# Substitutions in a minibinder against a bacterial histidine phosphatase family protein

The target is a bacterial histidine phosphatase family protein.

Target sequence: MRLTAAQLTRLPQAAGTERLPVVCLARHGQTAWTISHQHTGVSDLPLTAAGEAEAIRLGERIFGRIFAAVFTSPSQRAVRTCELAGFGSEAVVEPDLAEWNYGAYEGRTTAEIHAERPGWQLFRDGCPSGESPEEVAARADRVIRGVQAIGGDVLLFSSGHFLRMFAARWLGLEPVAGRYFVLGTASLSEMGYEHDRSEPVIRIWDEMHHERADTQHAPERETT

Starting binder sequence: VVLDLDAVHDDEDRERRFAALDEARESGELSDSTVRAARFLVVRAEQEHHRENGLPTESYLALL

Predicted complex (target, then binder):
């Protein structure tokens, strides 16, 4: 495909709009380990049936929205959430969206880890044989620079701890601040700006209240 | 400028397109937002070529 200057200028992504762009963050749907609160990094678990239903409802919440680009974590739980939300054909796999590599703590709960290491905190201490907070922050910083270079609205499908780090880094906070954010499965959050691109803000965080008043369908929160 | 997306196979091909887009921005032929959108298309073409040919893919966003 060859594009002239006139054709390039007409690209939807080329619109130099006055509206400030947003970055939408979607956490994958429920898995067996989100129920049991086990750290799920490199373990490639599928969605539960409830997790698939959550992903379909996530798609209904963002139906009709146009994104300049859609990216997904390589994990099957993120890819499947992205597909069920209706973005499977346009999504690009982005390795930097992968969940935190928990190393020796993969598959453990926080309670099990605290039995061996009282006072352990992921966003401060990282994981033995896994990633440090600084390594995850560096990945988040790369993703932030890339989405800002696109210049339009972007949708990201990823995992709870990575998206919490992303939010901390979007705000210019230290990696340890990621501990203050909590996300439910299949939640939607929006990063953006207040007055101009020098003023990064969180516009919406952990949105699930518009699905219904029924708490039985509430996505699981980050409790680990 | 004419952007050819059919032959973006490696770093050299990508950087050549980026240089042409930068020149078009500097001359006023393309806006900054158009150049940003076009750079994304170049990276997508490169990575799609890699995927189709069983070559290693790289972070889309790292190449922008």
């Amino acid at each position: 495909m060859r594009l002239t200057a006139a054709q390039l200028t007409r690209l939807p992504q080329a619109a130099g709009t006055e509206r400030l762009p947003v970055v939408c963050l979607a956490r994958h749907g429920q898995t067996a380990w989100t129920i049991s609160h086990q750290h799920t990094g490199v373990s490639d678990l599928p969605l539960t049936a409830a997790g698939e239903a959550e992903a379909i409802r996530l798609g209904e919440r963002i139906f009709g929205r146009i994104f300049a680009a859609v990216f997904t974590s390589p994990s099957q739980r993120a890819v499947r959430t992205c597909e069920l939300a209706g973005f499977g054909s346009e999504a690009v796999v982005e390795p930097d969206l992968a969940e935190w590599n928990y190393g020796a703590y993969e598959g453990r709960t926080t309670a099990e880890i605290h039995a061996e290491r009282p006072g352990w905190q992921l966003f401060r201490d990282g994981c033995p044989s896994g990633e440090s907070p600084e390594e995850v922050a560096a990945r988040a910083d790369r993703v932030i620079r890339g989405v800002q270079a696109i210049g339009g609205d972007v949708l990201l499908f990823s995992s709870g701890h990575f998206l919490r780090m992303f939010a901390a880094r979007w705000l210019g906070l230290e990696p340890v601040a990621g501990r203050y954010f909590v996300l439910g499965t299949a939640s939607l959050s929006e990063m953006g700006y207040e007055h101009d691109r020098s003023e990064p803000v969180i516009r919406i965080w952990d949105e699930m209240h518009h699905e219904r008043a029924d708490t039985q369908h509430a996505p699981e929160r980050e409790t680990t | 400028v004419v952007l050819d997306l059919d032959a973006v196979h490696d770093d050299e091909d990508r950087e050549r397109r980026f240089a042409a887009l930068d020149e078009a921005r500097e001359s006023g032929e393309l806006s900054d937002s158009t150049v940003r959108a076009a750079r994304f298309l170049v990276v997508r073409a490169e990575q799609e070529h890699h995927r189709e040919n069983g070559l290693p893919t790289e972070s889309y966003l790292a190449l922008l």

Structures and outcomes alike are computed, not measured, so every statement about binding rests on a predicted interface.

## The binder's strand, second helix and tail

Round 1 applies D4→Y/T34→Y to the starting binder, and predicted affinity decreases. Originally, binder D4 lies against target R2, while T34, in the binder's second helix, meets target L8 and A14. The variant cannot be placed reliably on the target. A tyrosine ring may be too large for the threonine's space, although either substitution could be responsible. The starting sequence remains the working design.

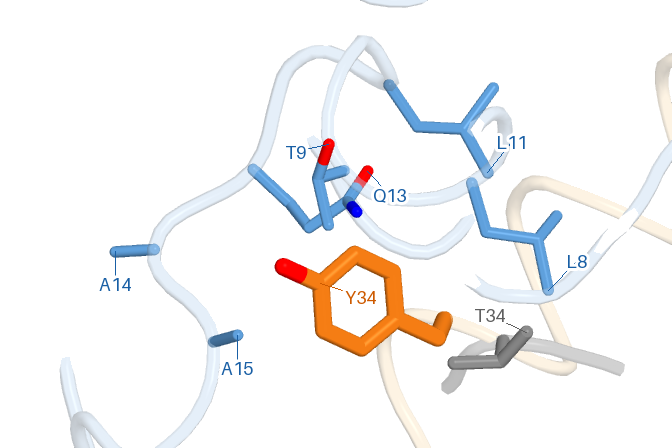
Binder T34→Y near target L8, L11 and A14, with the old side chain gray, the new one orange and target residues blue. Dashes in these pictures mark polar contacts in a single prediction; a bond that most other predictions lack is treated as absent in the text.

In round 2, D13→S/L61→F ranks about the same and is not carried forward. Position 13, in the binder's first helix, has no lasting target contact with either side chain. In the binder's tail, F61 covers the same target residues as leucine did (F71, E94, V143 and G146) but lacks its backbone hydrogen bond to E94. Elsewhere, binder D4 gains a salt bridge to target R2, and binder L64 leaves target I150. The largely nonpolar site around position 61 appears to accept either hydrophobic residue.

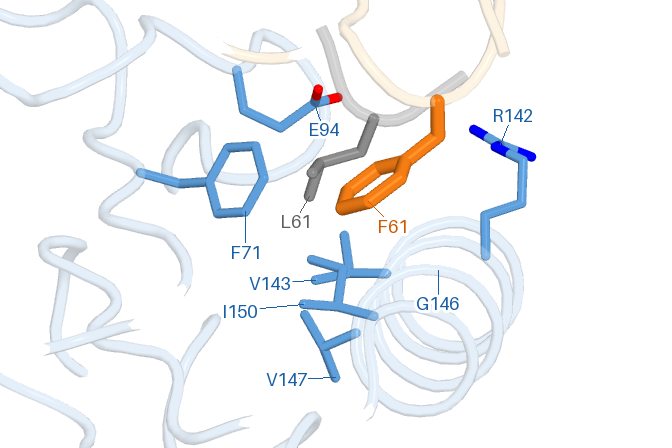
Binder L61→F among target F71, E94, V143 and G146.

With D6→L/L64→H in round 3, the modelled interaction gets weaker, and the pair is dropped. In the working design, binder D6 hydrogen bonds to the backbone of target M1, and binder L64 rests on target I150. Leucine cannot form a side-chain hydrogen bond, and histidine is a more polar neighbor for isoleucine. Either could matter, but the variant's position is too uncertain to tell.

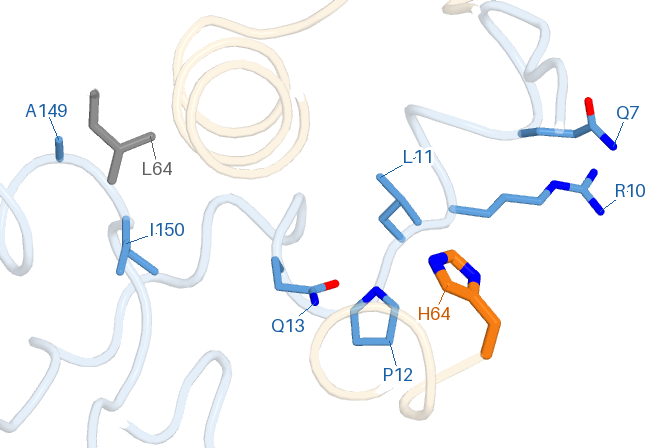
Binder L64→H, with the variant laid onto the earlier design's pose, near target L11, P12, A149 and I150.

Round 4 introduces V2→F/A37→G, which ranks worse and is set aside. On the binder's strand, V2 lies against target R2, whereas F2 meets target T4. Binder A37 fits against target Q13 and A14, but glycine only grazes Q13 and I150, and the hydrogen bond from binder S33 to target A14 disappears. Glycine removes a methyl group and tends to loosen helices, which may contribute alongside the change on the strand.

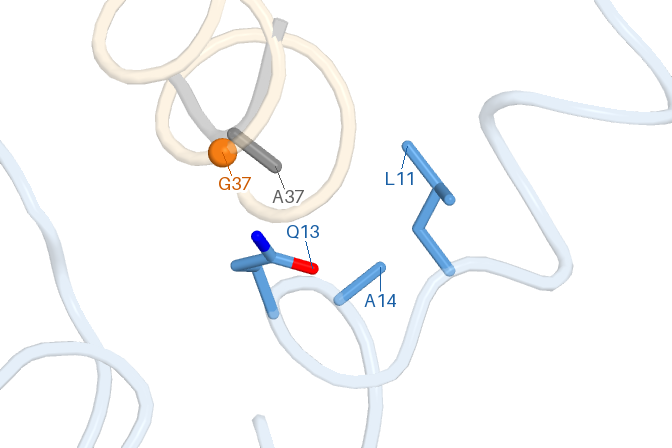
Binder A37→G beside target L11, Q13 and A14.

Round 5 tests S33→V/T34→W, and predicted affinity decreases sharply. Valine lacks the hydroxyl through which binder S33 bonds to the backbone of target A14, and tryptophan is far larger than the threonine beside target L8 and A14. No dependable arrangement of the complex emerges. Together with round 1, this suggests little room at binder position 34, though neither round changes it alone. The working design stands.

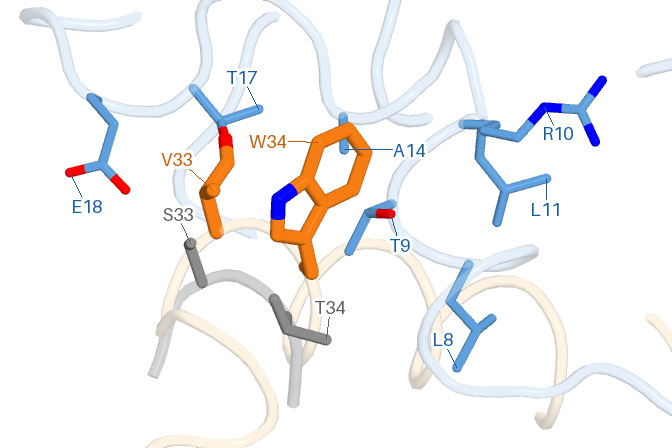
Binder T34→W and S33→V near target L8, L11, A14 and T17.

Round 6 makes S33→G/L64→Y, and the modelled interaction gets stronger. Binder G33 gives up the serine's hydrogen bond and only brushes target Q13 and A14, so that bond appears dispensable. Binder Y64 keeps the contact with target I150, now through a broad ring. Nearby, binder F40 trades target I150 for V70 and V92, and binder V43 also reaches V92. The helix may therefore sit more favorably, through either substitution or both. The pair enters the working design.

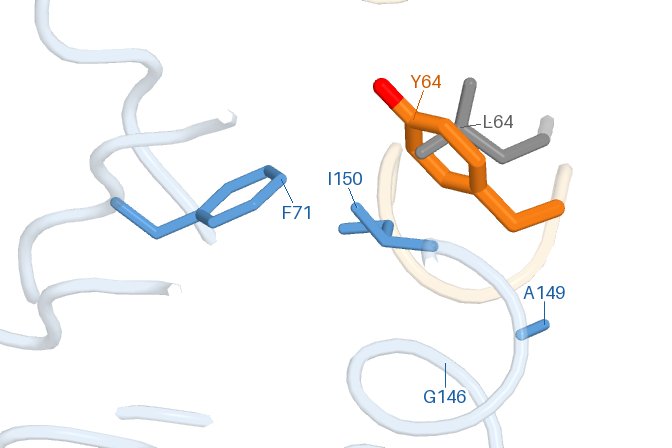
Binder L64→Y beside target F71, G146, A149 and I150.

## The loops and rim of the interface

In round 7, E26→R/T57→M ranks worse than the new working design and is discarded. Binder position 26 makes no steady contact before or after. Binder T57 touches target P95, and methionine extends this to V93, but binder F40 loses target V70 and binder R36 loses its packing against target G151. Added contact in one place may be offset elsewhere, and the charge reversal could also affect the binder itself.

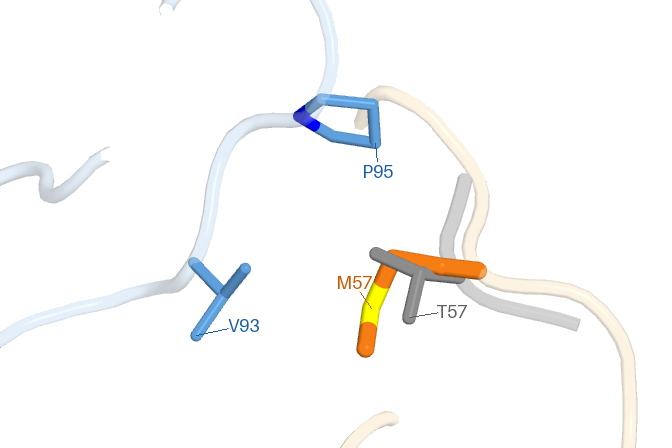
Binder T57→M next to target V93 and P95.

The round 8 variant, V1→M/E29→G, is less likely to bind, by the model. Binder residue 1 keeps its hydrogen bond with target A5, as expected for a bond between backbones. Binder E29 also leans on A5, and glycine loses that contact. This loss, or a more flexible loop, is a plausible cause, although an effect of methionine cannot be excluded. Neither substitution is kept.

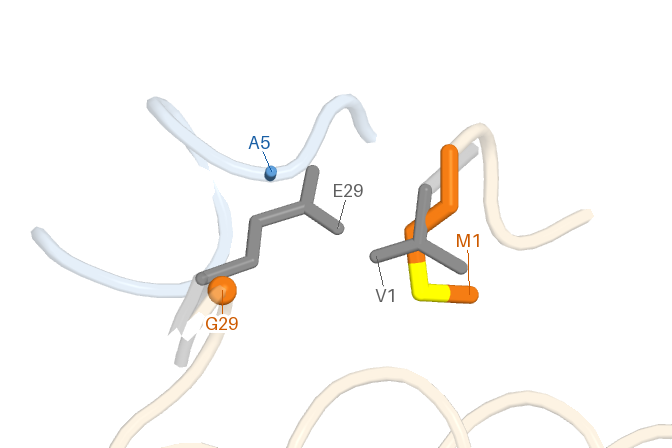
Binder V1→M and E29→G around target A5.

Round 9 brings S31→W/R36→W, which ranks far worse and is rejected. Binder S31 only skims target A14, but binder R36 lies along target A68, I150, G151 and G152 and hydrogen bonds to the I150 backbone. With both tryptophans, the model finds no convincing placement. A rigid ring probably cannot reproduce arginine's reach and bonding geometry, and bulk at position 31 may add to the difficulty.

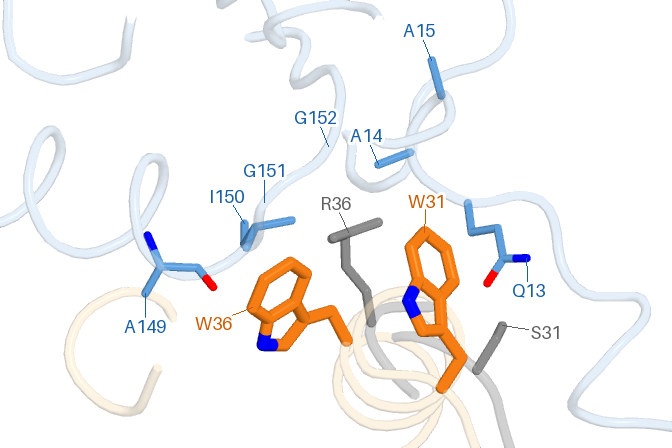
Binder R36→W and S31→W near target A14, I150, G151 and G152.

## The end of the tail and the face of the second helix

Under D4→L/Y64→I in round 10, predicted affinity decreases. Binder L4 still touches target R2 but cannot form the aspartate's salt bridge. Binder I64 meets target F71 instead of I150, and binder Y60 loses target V92. Both the missing charge pair and the rearranged tail are reasonable explanations, and the working design retains D4 and Y64.

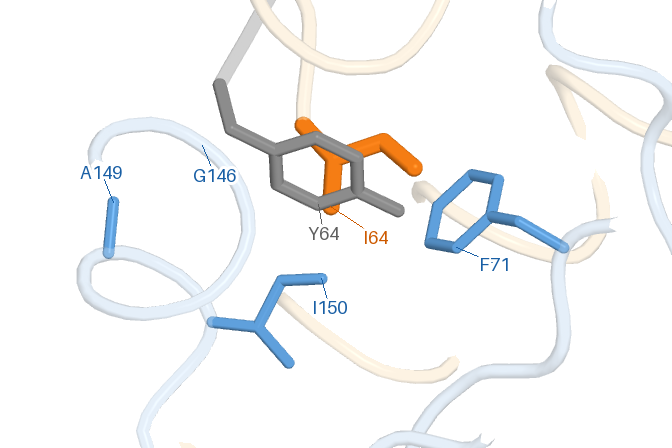
Binder Y64→I near target F71, G146, A149 and I150.

Round 11 combines F40→R/Y64→L, and the modelled interaction gets much weaker. Binder F40 occupies a hydrophobic patch formed by target A69, V70, F71 and V92. Arginine gains a hydrogen bond to the backbone of target A68 but loses V70 and F71. Binder L64 makes only glancing contact with target G146 and I150, and binder R36 loses packing against I150 and G151. A charge probably suits the patch poorly, though the tail may share the blame. The pair is not adopted.

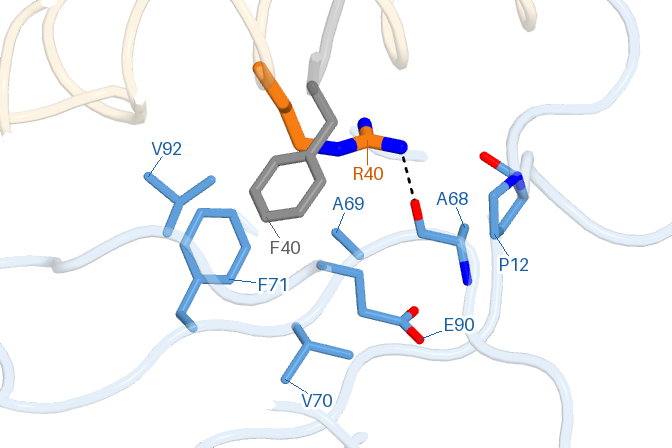
Binder F40→R among target A68, A69, V70, F71 and V92.

In round 12, Q47→M/Y64→F ranks worse, leaving the working design unchanged. Binder Q47 lies against target V92 and V93 and hydrogen bonds to the V93 backbone, while methionine retains only the V92 contact. Binder F64 still reaches target I150 and adds F71. The lost glutamine bond is thus the more visible explanation, but a role for the tyrosine hydroxyl remains possible.

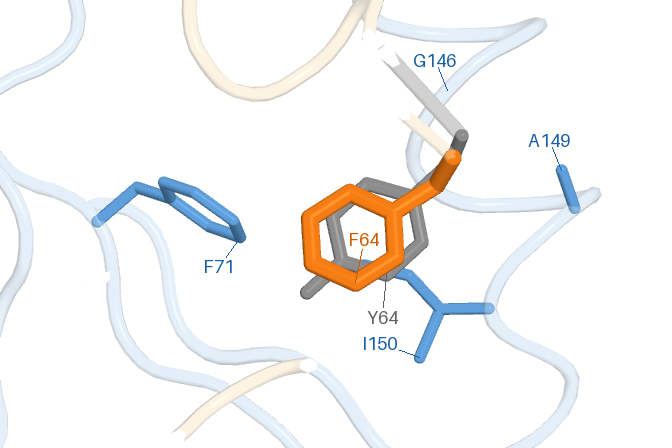
Binder Y64→F beside target F71, G146, A149 and I150.

Round 13 applies D13→S/F40→Y, and predicted affinity increases. Binder Y40 stays against target A69 and V92, adds A68, and hydrogen bonds to the backbones of V70 and E90, while giving up packing against V70 and F71. Tyrosine may suit the site by offering an uncharged ring with a polar tip. Binder S13 has no persistent target contact, yet it could act indirectly. Both substitutions join the working design.

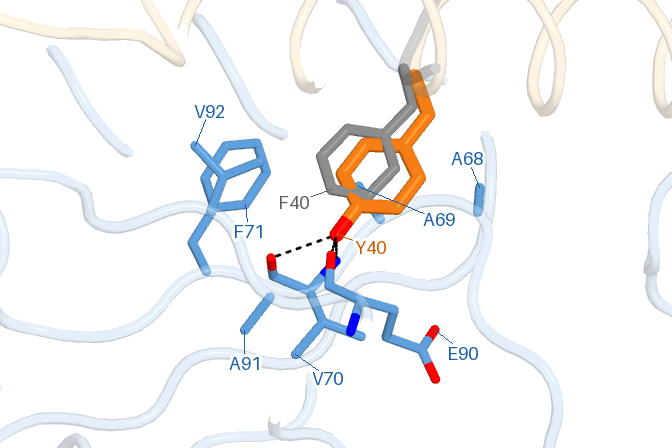
Binder F40→Y among target A68, A69, V70, E90 and V92.

With E29→N/R36→K in round 14, the design is far less likely to bind, by the model. Binder E29 previously met target A5, and binder R36 bonded to the backbone of target I150, but the variant has no trustworthy bound position. Lysine preserves the positive charge, so this result and round 9 suggest that arginine's flat, hydrogen-bonding end matters. The change at position 29 could also be costly, as it may be in round 8. Neither is retained.

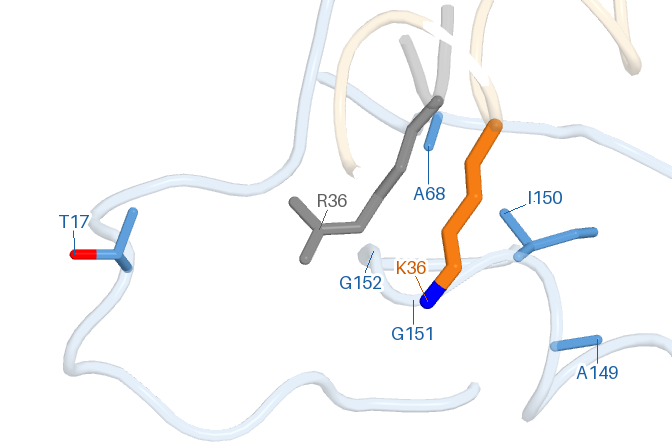
Binder R36→K near target A68, I150, G151 and G152.

Round 15 makes Y40→F/E46→L, which ranks better and becomes the working design. Binder F40 gives up the tyrosine's hydrogen bonds but lies against target A69, V70, F71, E90 and V92, and binder V43 regains V92. Those bonds therefore seem unnecessary. Binder position 46 has no steady target contact as either residue, so any benefit from leucine, perhaps through helix stability, would be indirect.

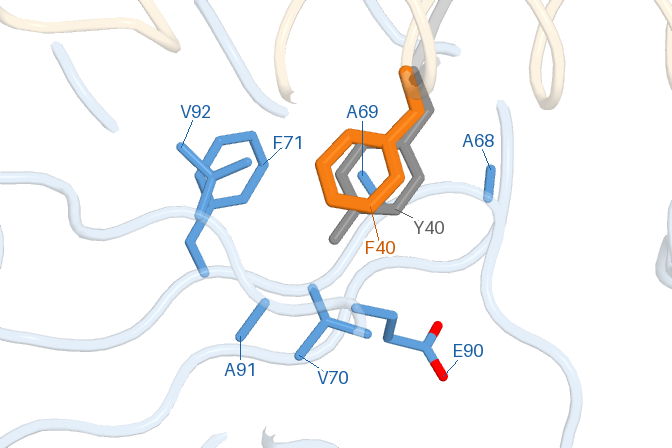
Binder Y40→F among target A69, V70, F71, E90 and V92.

## The whole interface

The round 15 design is the best overall and ranks far better than the start, with a confidently predicted interface. It carries D13→S/S33→G/E46→L/L64→Y. It differs from the round 6 design only at positions 13 and 46, so direct contacts do not explain its advantage over that design.

Final binder sequence: VVLDLDAVHDDESRERRFAALDEARESGELSDGTVRAARFLVVRALQEHHRENGLPTESYLALY

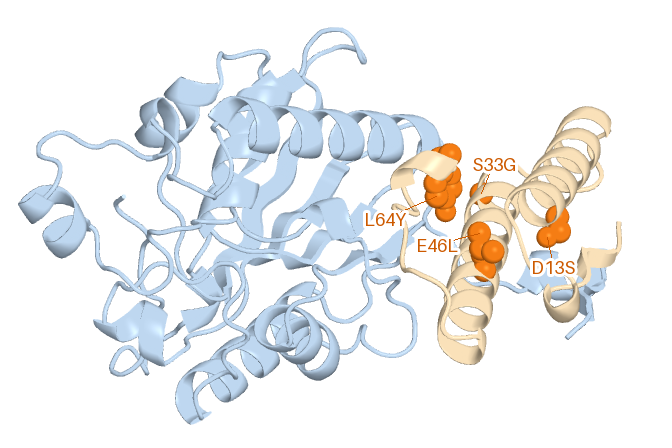
The final complex, with the target pale blue, the binder pale orange and side chains that differ from the start as orange spheres.

The predictions favor a binder whose opening strand pairs, backbone to backbone, with target M1, L3 and A5, supported by aspartates at binder positions 4 and 6 and glutamate at 29. Along the second helix, they favor small residues at 33, 34 and 37 (glycine, threonine and alanine here), arginine at 36 to reach the backbone of target I150, and glutamine at 47 to reach that of target V93. Binder position 40 is best served by an uncharged aromatic ring on the patch around target A69 and V92. In the tail, the model prefers hydrogen bonds to target E94, leucine or phenylalanine at 61 against target F71 and V143, and tyrosine at 64 beside target I150.

Because substitutions come in pairs, each single-position preference is an inference. With that limit, the predictions favor avoiding large rings at 34, a positive charge at 40, glycine at 29 or 37, and replacements that remove the polar contacts of binder D4, D6, R36 or Q47.